Designing a nanobody against an LprI-like domain

The site on this target, a lysozyme inhibitor LprI-like N-terminal domain from Pseudomonadota, posed a problem of mixed chemistry. Hydrophobic side chains on its helices lay among charged ones and beside polar loops, so a binder had to cover greasy surface while accommodating groups that prefer water. All structures were computed, and the effect of each replacement was inferred from those models rather than measured.

Target sequence: MQGVPAQSEDTADPIDKALRACLAADRGQSTAGMVECLGIAYEAWDRELNRTYDQLMRSLDQASRDKLRAAQRQWLVFRDADMAFQRQEFVAGNGKYGTLAGVTLASDNVETIRRRVMTLRAYLGPD

Starting nanobody: EVQLVESGGGLVQAGGSLRLSCVASGIPLGDRLMAWYRQPPGNERDWVATIFYEAKLYADSVKGRFTVSRDNAKNTLYLQMNSLEPEDTATYYCWDARSGIWGQGTLVTVSS

Co-folded model of the target and the binder:
């Protein structure tokens, strides 16, 4: 029996497609507009994270729910600490990022939450 | 691991054109936030152009003359430079935002 084919992670998801469309429009013609597009994507991924987490919790027995809850709590602590470090790095970055500092930070934040959603989805399996 | 290798630099007369290439390995370029920077002799590294998904941004000094693009089948980022001026003389670098990795650079010299 063959395994499930790997999906193209970056281009198949509706949230990724919406980000692409936002960046392709007039808004994507400035760094401020790129940051706006990334903010929209972040909020969409955050809603998706909550939805996926709730769906996974409903599918688990009590012992597994307790372990997932503990893991998710620690992931949130890590995310916040990592974001704080990234902000410091961009402020102290010695011109390395220049005008791209805001876009880079926003892009990293989106990728961080997107990756967590993909991890949780893997436990649910194909829908 | 991510590696970026630039090529296509050289000597060109003012008004001429060059196309720079940046071949990536260890990552698919896809829709990543990537940029070209340049470092003129004796100066700091300056931003030139950015590509993110299909969005493209340019420094004012190169707008209308330079075009950034990528070919995902070849995993290559390009910088097409037209109407070159002596002030464009610099070492040009490819940069990937997610990894923070720079290429080794390719020298462009524009003679008057």
């Amino acid at each position: 029996m063959q395994g499930v084919p790997a999906q193209s992670e970056d281009t198949a998801d509706p949230i990724d497609k919406a980000l692409r469309a936002c960046l392709a429009a007039d808004r994507g013609q400035s760094t401020a507009g790129m940051v706006e597009c990334l903010g929209i994507a972040y909020e969409a991924w955050d809603r998706e994270l909550n939805r996926t987490y709730d769906q996974l919790m409903r599918s688990l027995d009590q012992a597994s729910r307790d372990k997932l809850r503990a893991a998710q709590r620690q992931w949130l602590v890590f995310r916040d600490a990592d974001m704080a470090f990234q902000r410091q790095e961009f402020v102290a970055g010695n011109g390395k990022y220049g005008t791209l500092a805001g876009v880079t930070l926003a892009s990293d934040n989106v990728e961080t939450i997107r990756r967590r959603v993909m991890t949780l989805r893997a436990y649910l399996g194909p829908d | 691991e991510v590696q970026l290798v630039e090529s296509g630099g050289g000597l060109v007369q003012a008004g001429g054109s060059l196309r720079l290439s940046c071949v990536a390995s260890g990552i698919p370029l896809g829709d990543r936030l990537m940029a070209w920077y340049r470092q003129p002799p004796g100066n700091e590294r300056d931003w030139v152009a950015t590509i993110f998904y299909e969005a493209k941004l340019y420094a004012d000094s190169v707008k209308g003359r330079f075009t950034v693009s990528r070919d995902n089948a070849k995993n290559t980022l390009y910088l097409q430079m037209n109407s070159l001026e002596p002030e464009d003389t610099a070492t040009y670098y490819c940069w990937d935002a997610r990894s923070g990795i720079w290429g080794q650079g390719t020298l462009v010299t524009v003679s008057s």

Numbering runs sequentially along each chain, without an antibody scheme. Each step modified the best design so far, called the reference, and was compared with it. Replaced residues always belong to the binder.

The first step was E54G in CDR2, which our model estimated did not change binding. The glutamate had packed against the target's R20 and formed a salt bridge with it, while glycine made no steady contact. The bridge appeared dispensable, perhaps because water competes well for such charges. The starting design remained the reference.

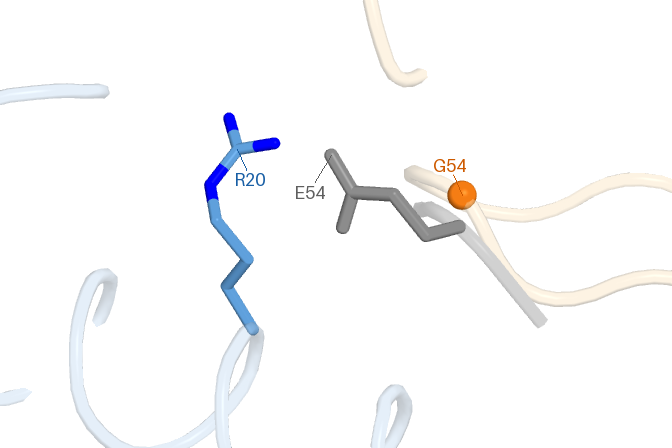
E54G near the target's R20, with the old side chain in gray, the new in orange and target residues in blue. Each close-up shows one of several predicted models, with close polar atoms joined by dashes; the text goes by what most predictions agree on, which may be fewer bonds.

L33I, in CDR1, brought a predicted loss of binding. Leucine had rested on the target's V103 and T104, whereas isoleucine met V103 and S107. The binder also lost the salt bridge from its D31 to R20 and the hydrogen bond from its Y37 to the target's Y97 backbone. Branching nearer the main chain may have unsettled the fit, and leucine stayed.

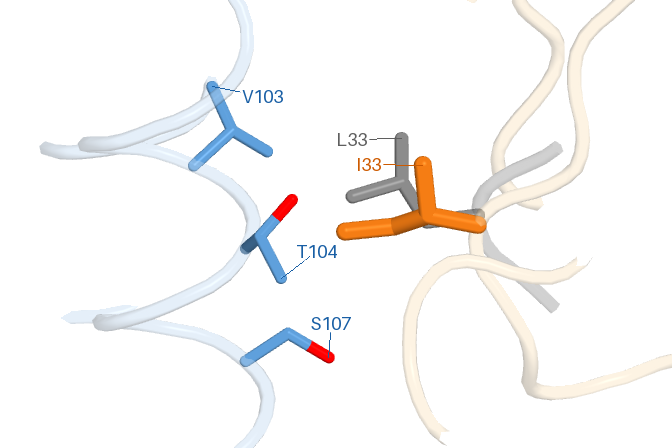
L33I with target residues V103, T104 and S107.

The binder bearing L33F was expected to hold the target far less well than the reference and was discarded. It could not be placed reliably, so there were no new contacts to interpret. Together with isoleucine, it suggested that the space against V103 required a particular shape as well as hydrophobicity.

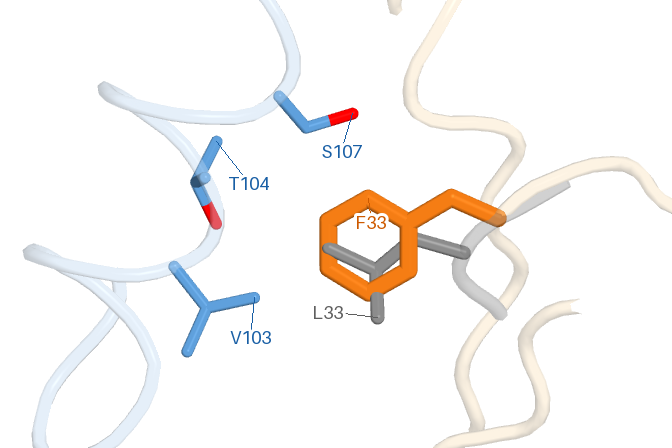
L33F with target residues V103, T104 and S107.

The predicted effect of Y53K, in CDR2, was strongly unfavorable, and it too was dropped. Tyrosine had covered the target's L19, R20 and L23, but the lysine variant settled into no trustworthy arrangement. A flexible, positive side chain was probably a poor substitute for a flat ring beside two leucines and an arginine.

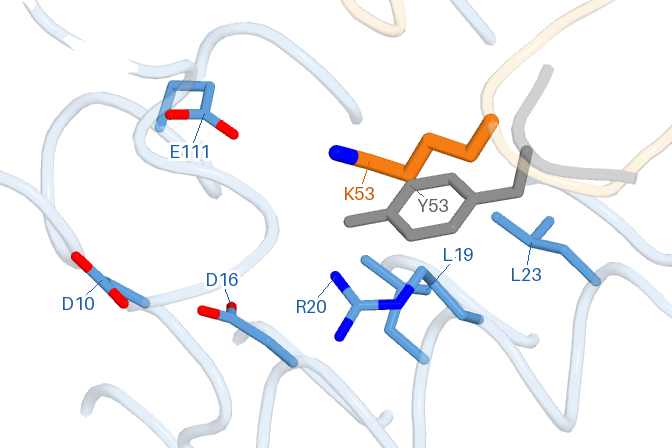
Y53K amid target residues including L19, R20 and L23.

R98H, in CDR3, was computed to be neutral for binding and was not adopted. Arginine had formed a salt bridge with the target's E111. Histidine instead packed against E111 and hydrogen-bonded to the target's D108, so this acidic patch apparently did not require the bridge.

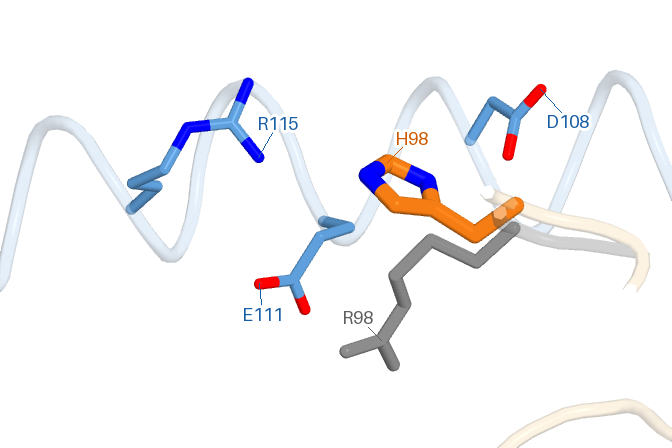
R98H with target residues D108, E111 and R115.

With L57A, in CDR2, binding was predicted to be better. Leucine had touched the target's Q29, S30, T31 and M34, while alanine touched only S30. The binder's framework gained contacts, with W47 reaching T31 and T99 and Y37 packing against Y97. Removing bulk beside a polar loop may have let these aromatic residues seat more closely. This design became the reference.

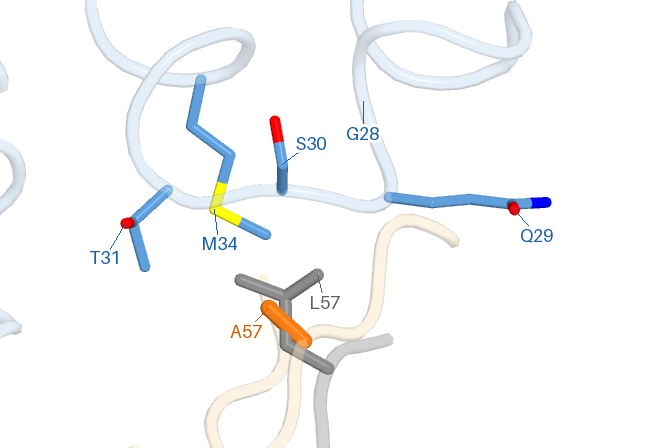
L57A beside target residues G28, Q29, S30, T31 and M34.

Our model estimated that F52V, in CDR2, greatly diminished binding. Phenylalanine had packed against the target's L23 and L38, and valine reached neither, touching M34 instead. The short side chain probably left this hydrophobic patch underfilled, and it was not kept.

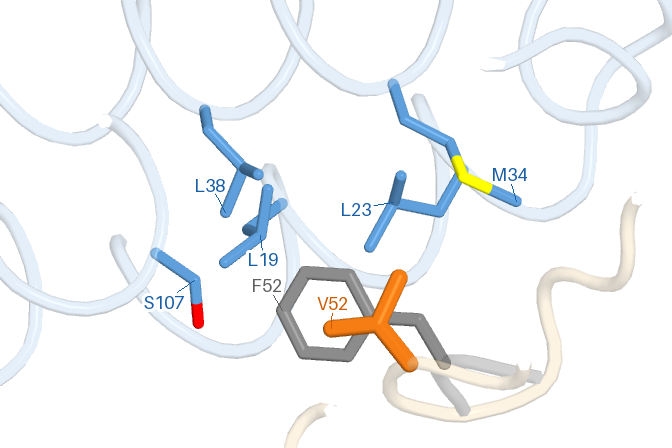
F52V among target residues including L23, M34 and L38.

F52W led to a predicted loss and was also set aside. Tryptophan preserved the contacts with L23 and L38, but the binder's Y53 lost the target's L19, and its R98 lost the bridge to E111. The larger ring system may have fitted only by shifting the rest of the interface.

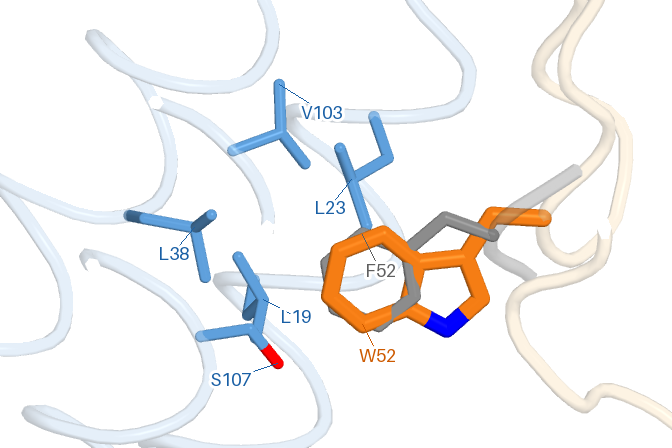
F52W among target residues including L19, L23 and L38.

The binder bearing Y53L was expected to bind far worse than the reference, which stood. Leucine retained the contacts with the target's R20 and L23 but fell short of L19. Since removing the ring was costly even without adding a charge, its reach and flat face seemed to matter.

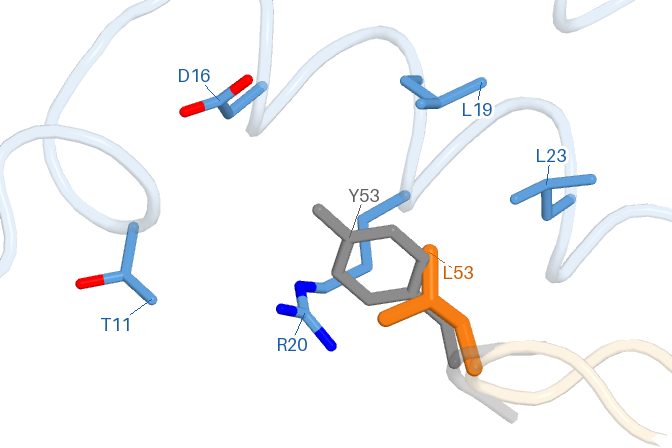
Y53L amid target residues including L19, R20 and L23.

E54Q had no appreciable effect on predicted binding, so glutamate stayed. Glutamine packed against the target's R20 without forming a salt bridge. Like glycine earlier, it suggested that the charge here contributed little.

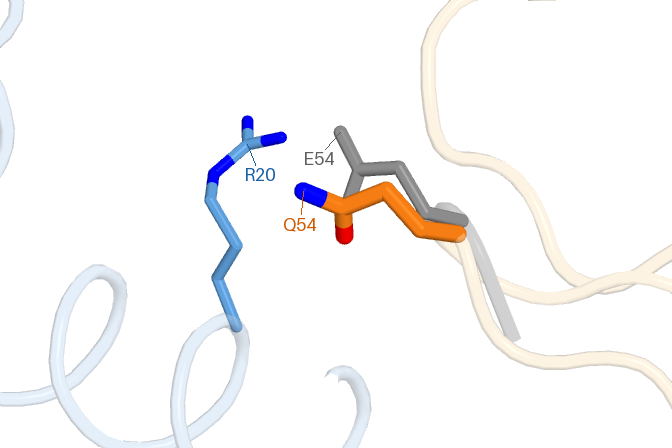
E54Q next to the target's R20.

R98S was computed to be neutral and was not carried forward. Serine gave up both the packing and the salt bridge with the target's E111, and touched Q2 near the target's N-terminus. Two very different substitutes had now been tolerated at this position.

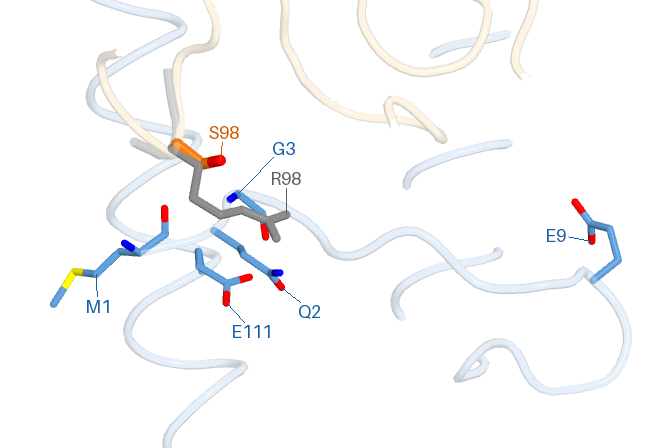
R98S with target residues including Q2 and E111.

With G30E in CDR1 and A57L together, binding was predicted to be poorer, and both were dropped. Binder position 30 made no steady contact in either form. The restored leucine again touched the target's Q29, S30, T31 and M34, while the binder's W47 lost T31 and its T50 lost M34. The earlier comparison at position 57 made leucine a plausible cause, leaving the effect of G30E unknown.

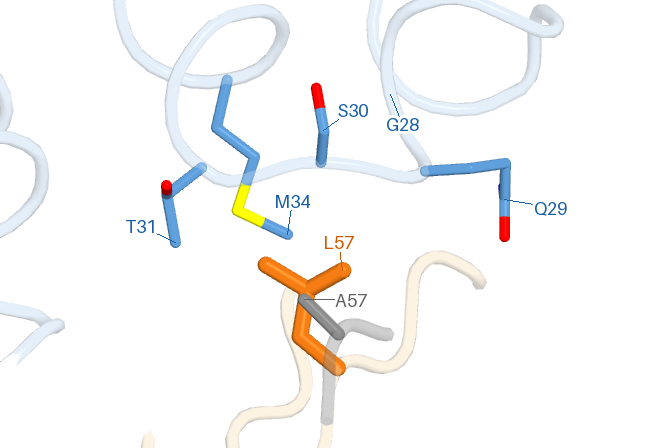
A57L beside target residues G28, Q29, S30, T31 and M34.

Our model estimated that G100K, in CDR3, boosted binding. Glycine had made no steady contact, whereas lysine packed against the target's F90 and formed a salt bridge with its D108. Lysine seemed suited to both neighbors, offering a hydrocarbon stem to the ring and a positive tip to the acid. This design became the reference.

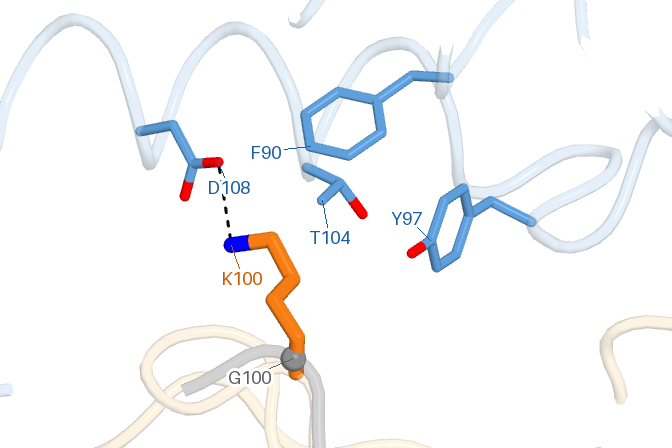
G100K with target residues F90, Y97, T104 and D108.

K100A produced a predicted loss, so lysine was retained. Alanine reached neither F90 nor D108 on the target. This suggested that the earlier gain came from the long, charged side chain rather than simply from removing a flexible glycine.

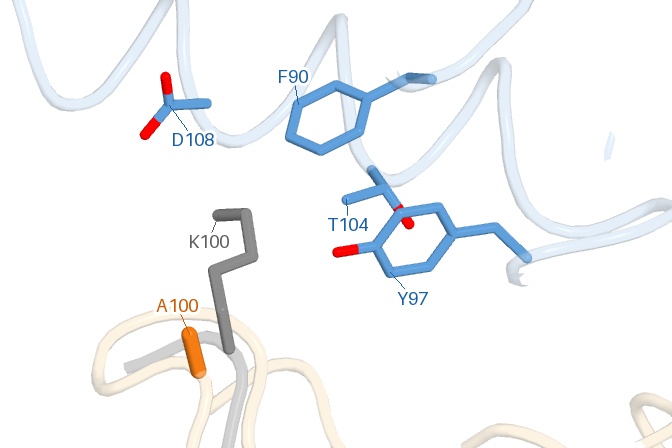
K100A with target residues F90, Y97, T104 and D108.

The binder bearing A35I in CDR1 and Y53V was expected to bind far worse, and neither replacement was kept. Isoleucine packed against the target's L100, which alanine had only grazed, but the binder's W95 lost that contact. Valine at 53 missed the target's L19, as leucine had. The result agreed with a need for the tyrosine, although the two effects could not be separated.

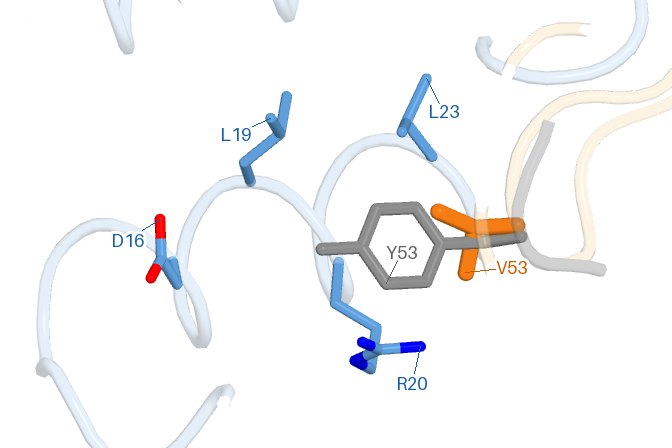
Y53V with target residues D16, L19, R20 and L23.

F52Y left predicted binding essentially unchanged, and phenylalanine stayed. Tyrosine packed against the same target residues, L23 and L38. The patch apparently accepted an added hydroxyl on a six-membered ring, unlike the larger changes in size to valine or tryptophan.

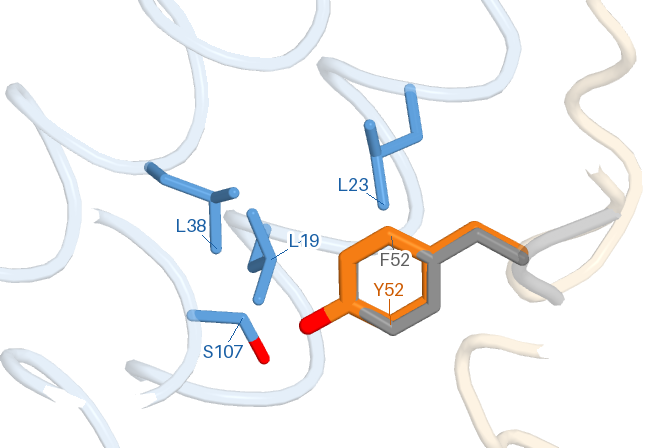
F52Y with target residues L19, L23, L38 and S107.

A55G in CDR2 together with R98Q was computed to be favorable, and this design became the reference. Alanine had packed against the target's L23, while glycine only brushed L23, G28, Q29 and M34. Glutamine gave up the bridge to the target's E111, and the binder's E54 gained contact with A24. These contacts did not clearly explain the gain, and neither replacement was tested alone.

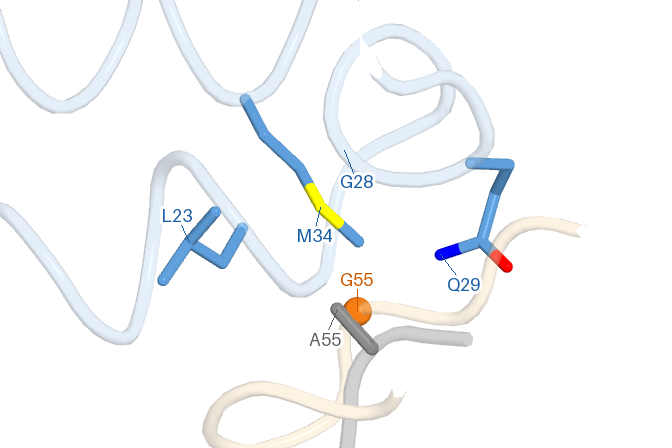
A55G with target residues L23, G28, Q29 and M34.

With K56T, in CDR2, binding was predicted to be comparable. Lysine had only skimmed the target's G28, Q29, S30 and M34, and threonine formed a hydrogen bond with Q29. That bond may merely have replaced bonds to water, and the reference stood.

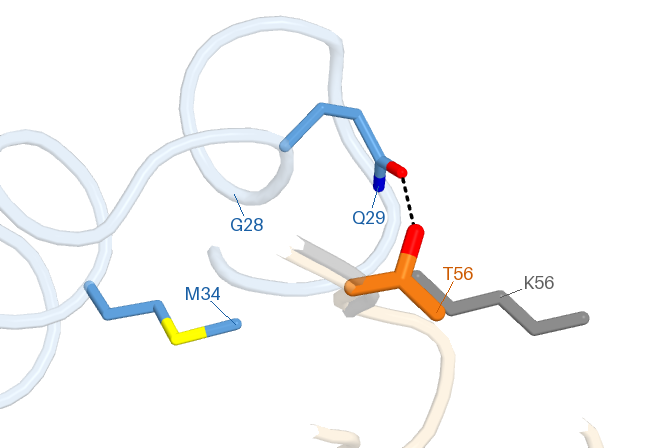
K56T with target residues G28, Q29 and M34.

The best design carried A55G, L57A, R98Q and G100K. It was predicted to bind far better than the starting nanobody, with a confidently modelled interface.

Final sequence: EVQLVESGGGLVQAGGSLRLSCVASGIPLGDRLMAWYRQPPGNERDWVATIFYEGKAYADSVKGRFTVSRDNAKNTLYLQMNSLEPEDTATYYCWDAQSKIWGQGTLVTVSS

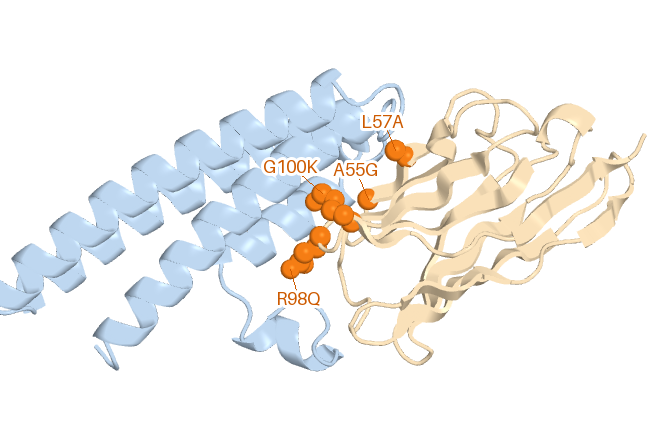
The final complex, with the target in pale blue, the binder in pale orange and side chains that differ from the start as orange spheres.

Overall, the predictions favored closely fitted hydrophobic side chains on the target's helices: binder L33 against V103, phenylalanine or tyrosine at 52 against L23 and L38, and Y53 across L19, R20 and L23. The binder's Y37, W47, T50 and W95 covered the target's surface around Y97 and L100, although they were never varied. The models also favored a small residue at binder position 57 beside the polar loop, lysine at 100 reaching F90 and D108, and G55 with Q98 as a pair. Binder positions 54, 56 and 98 tolerated the polar substitutes tried, and the salt bridges from 54 and 98 appeared optional. The predictions argued against beta branching or a ring at 33, a much smaller or larger residue at 52, loss of the ring at 53, leucine's bulk at 57 and a short side chain at 100.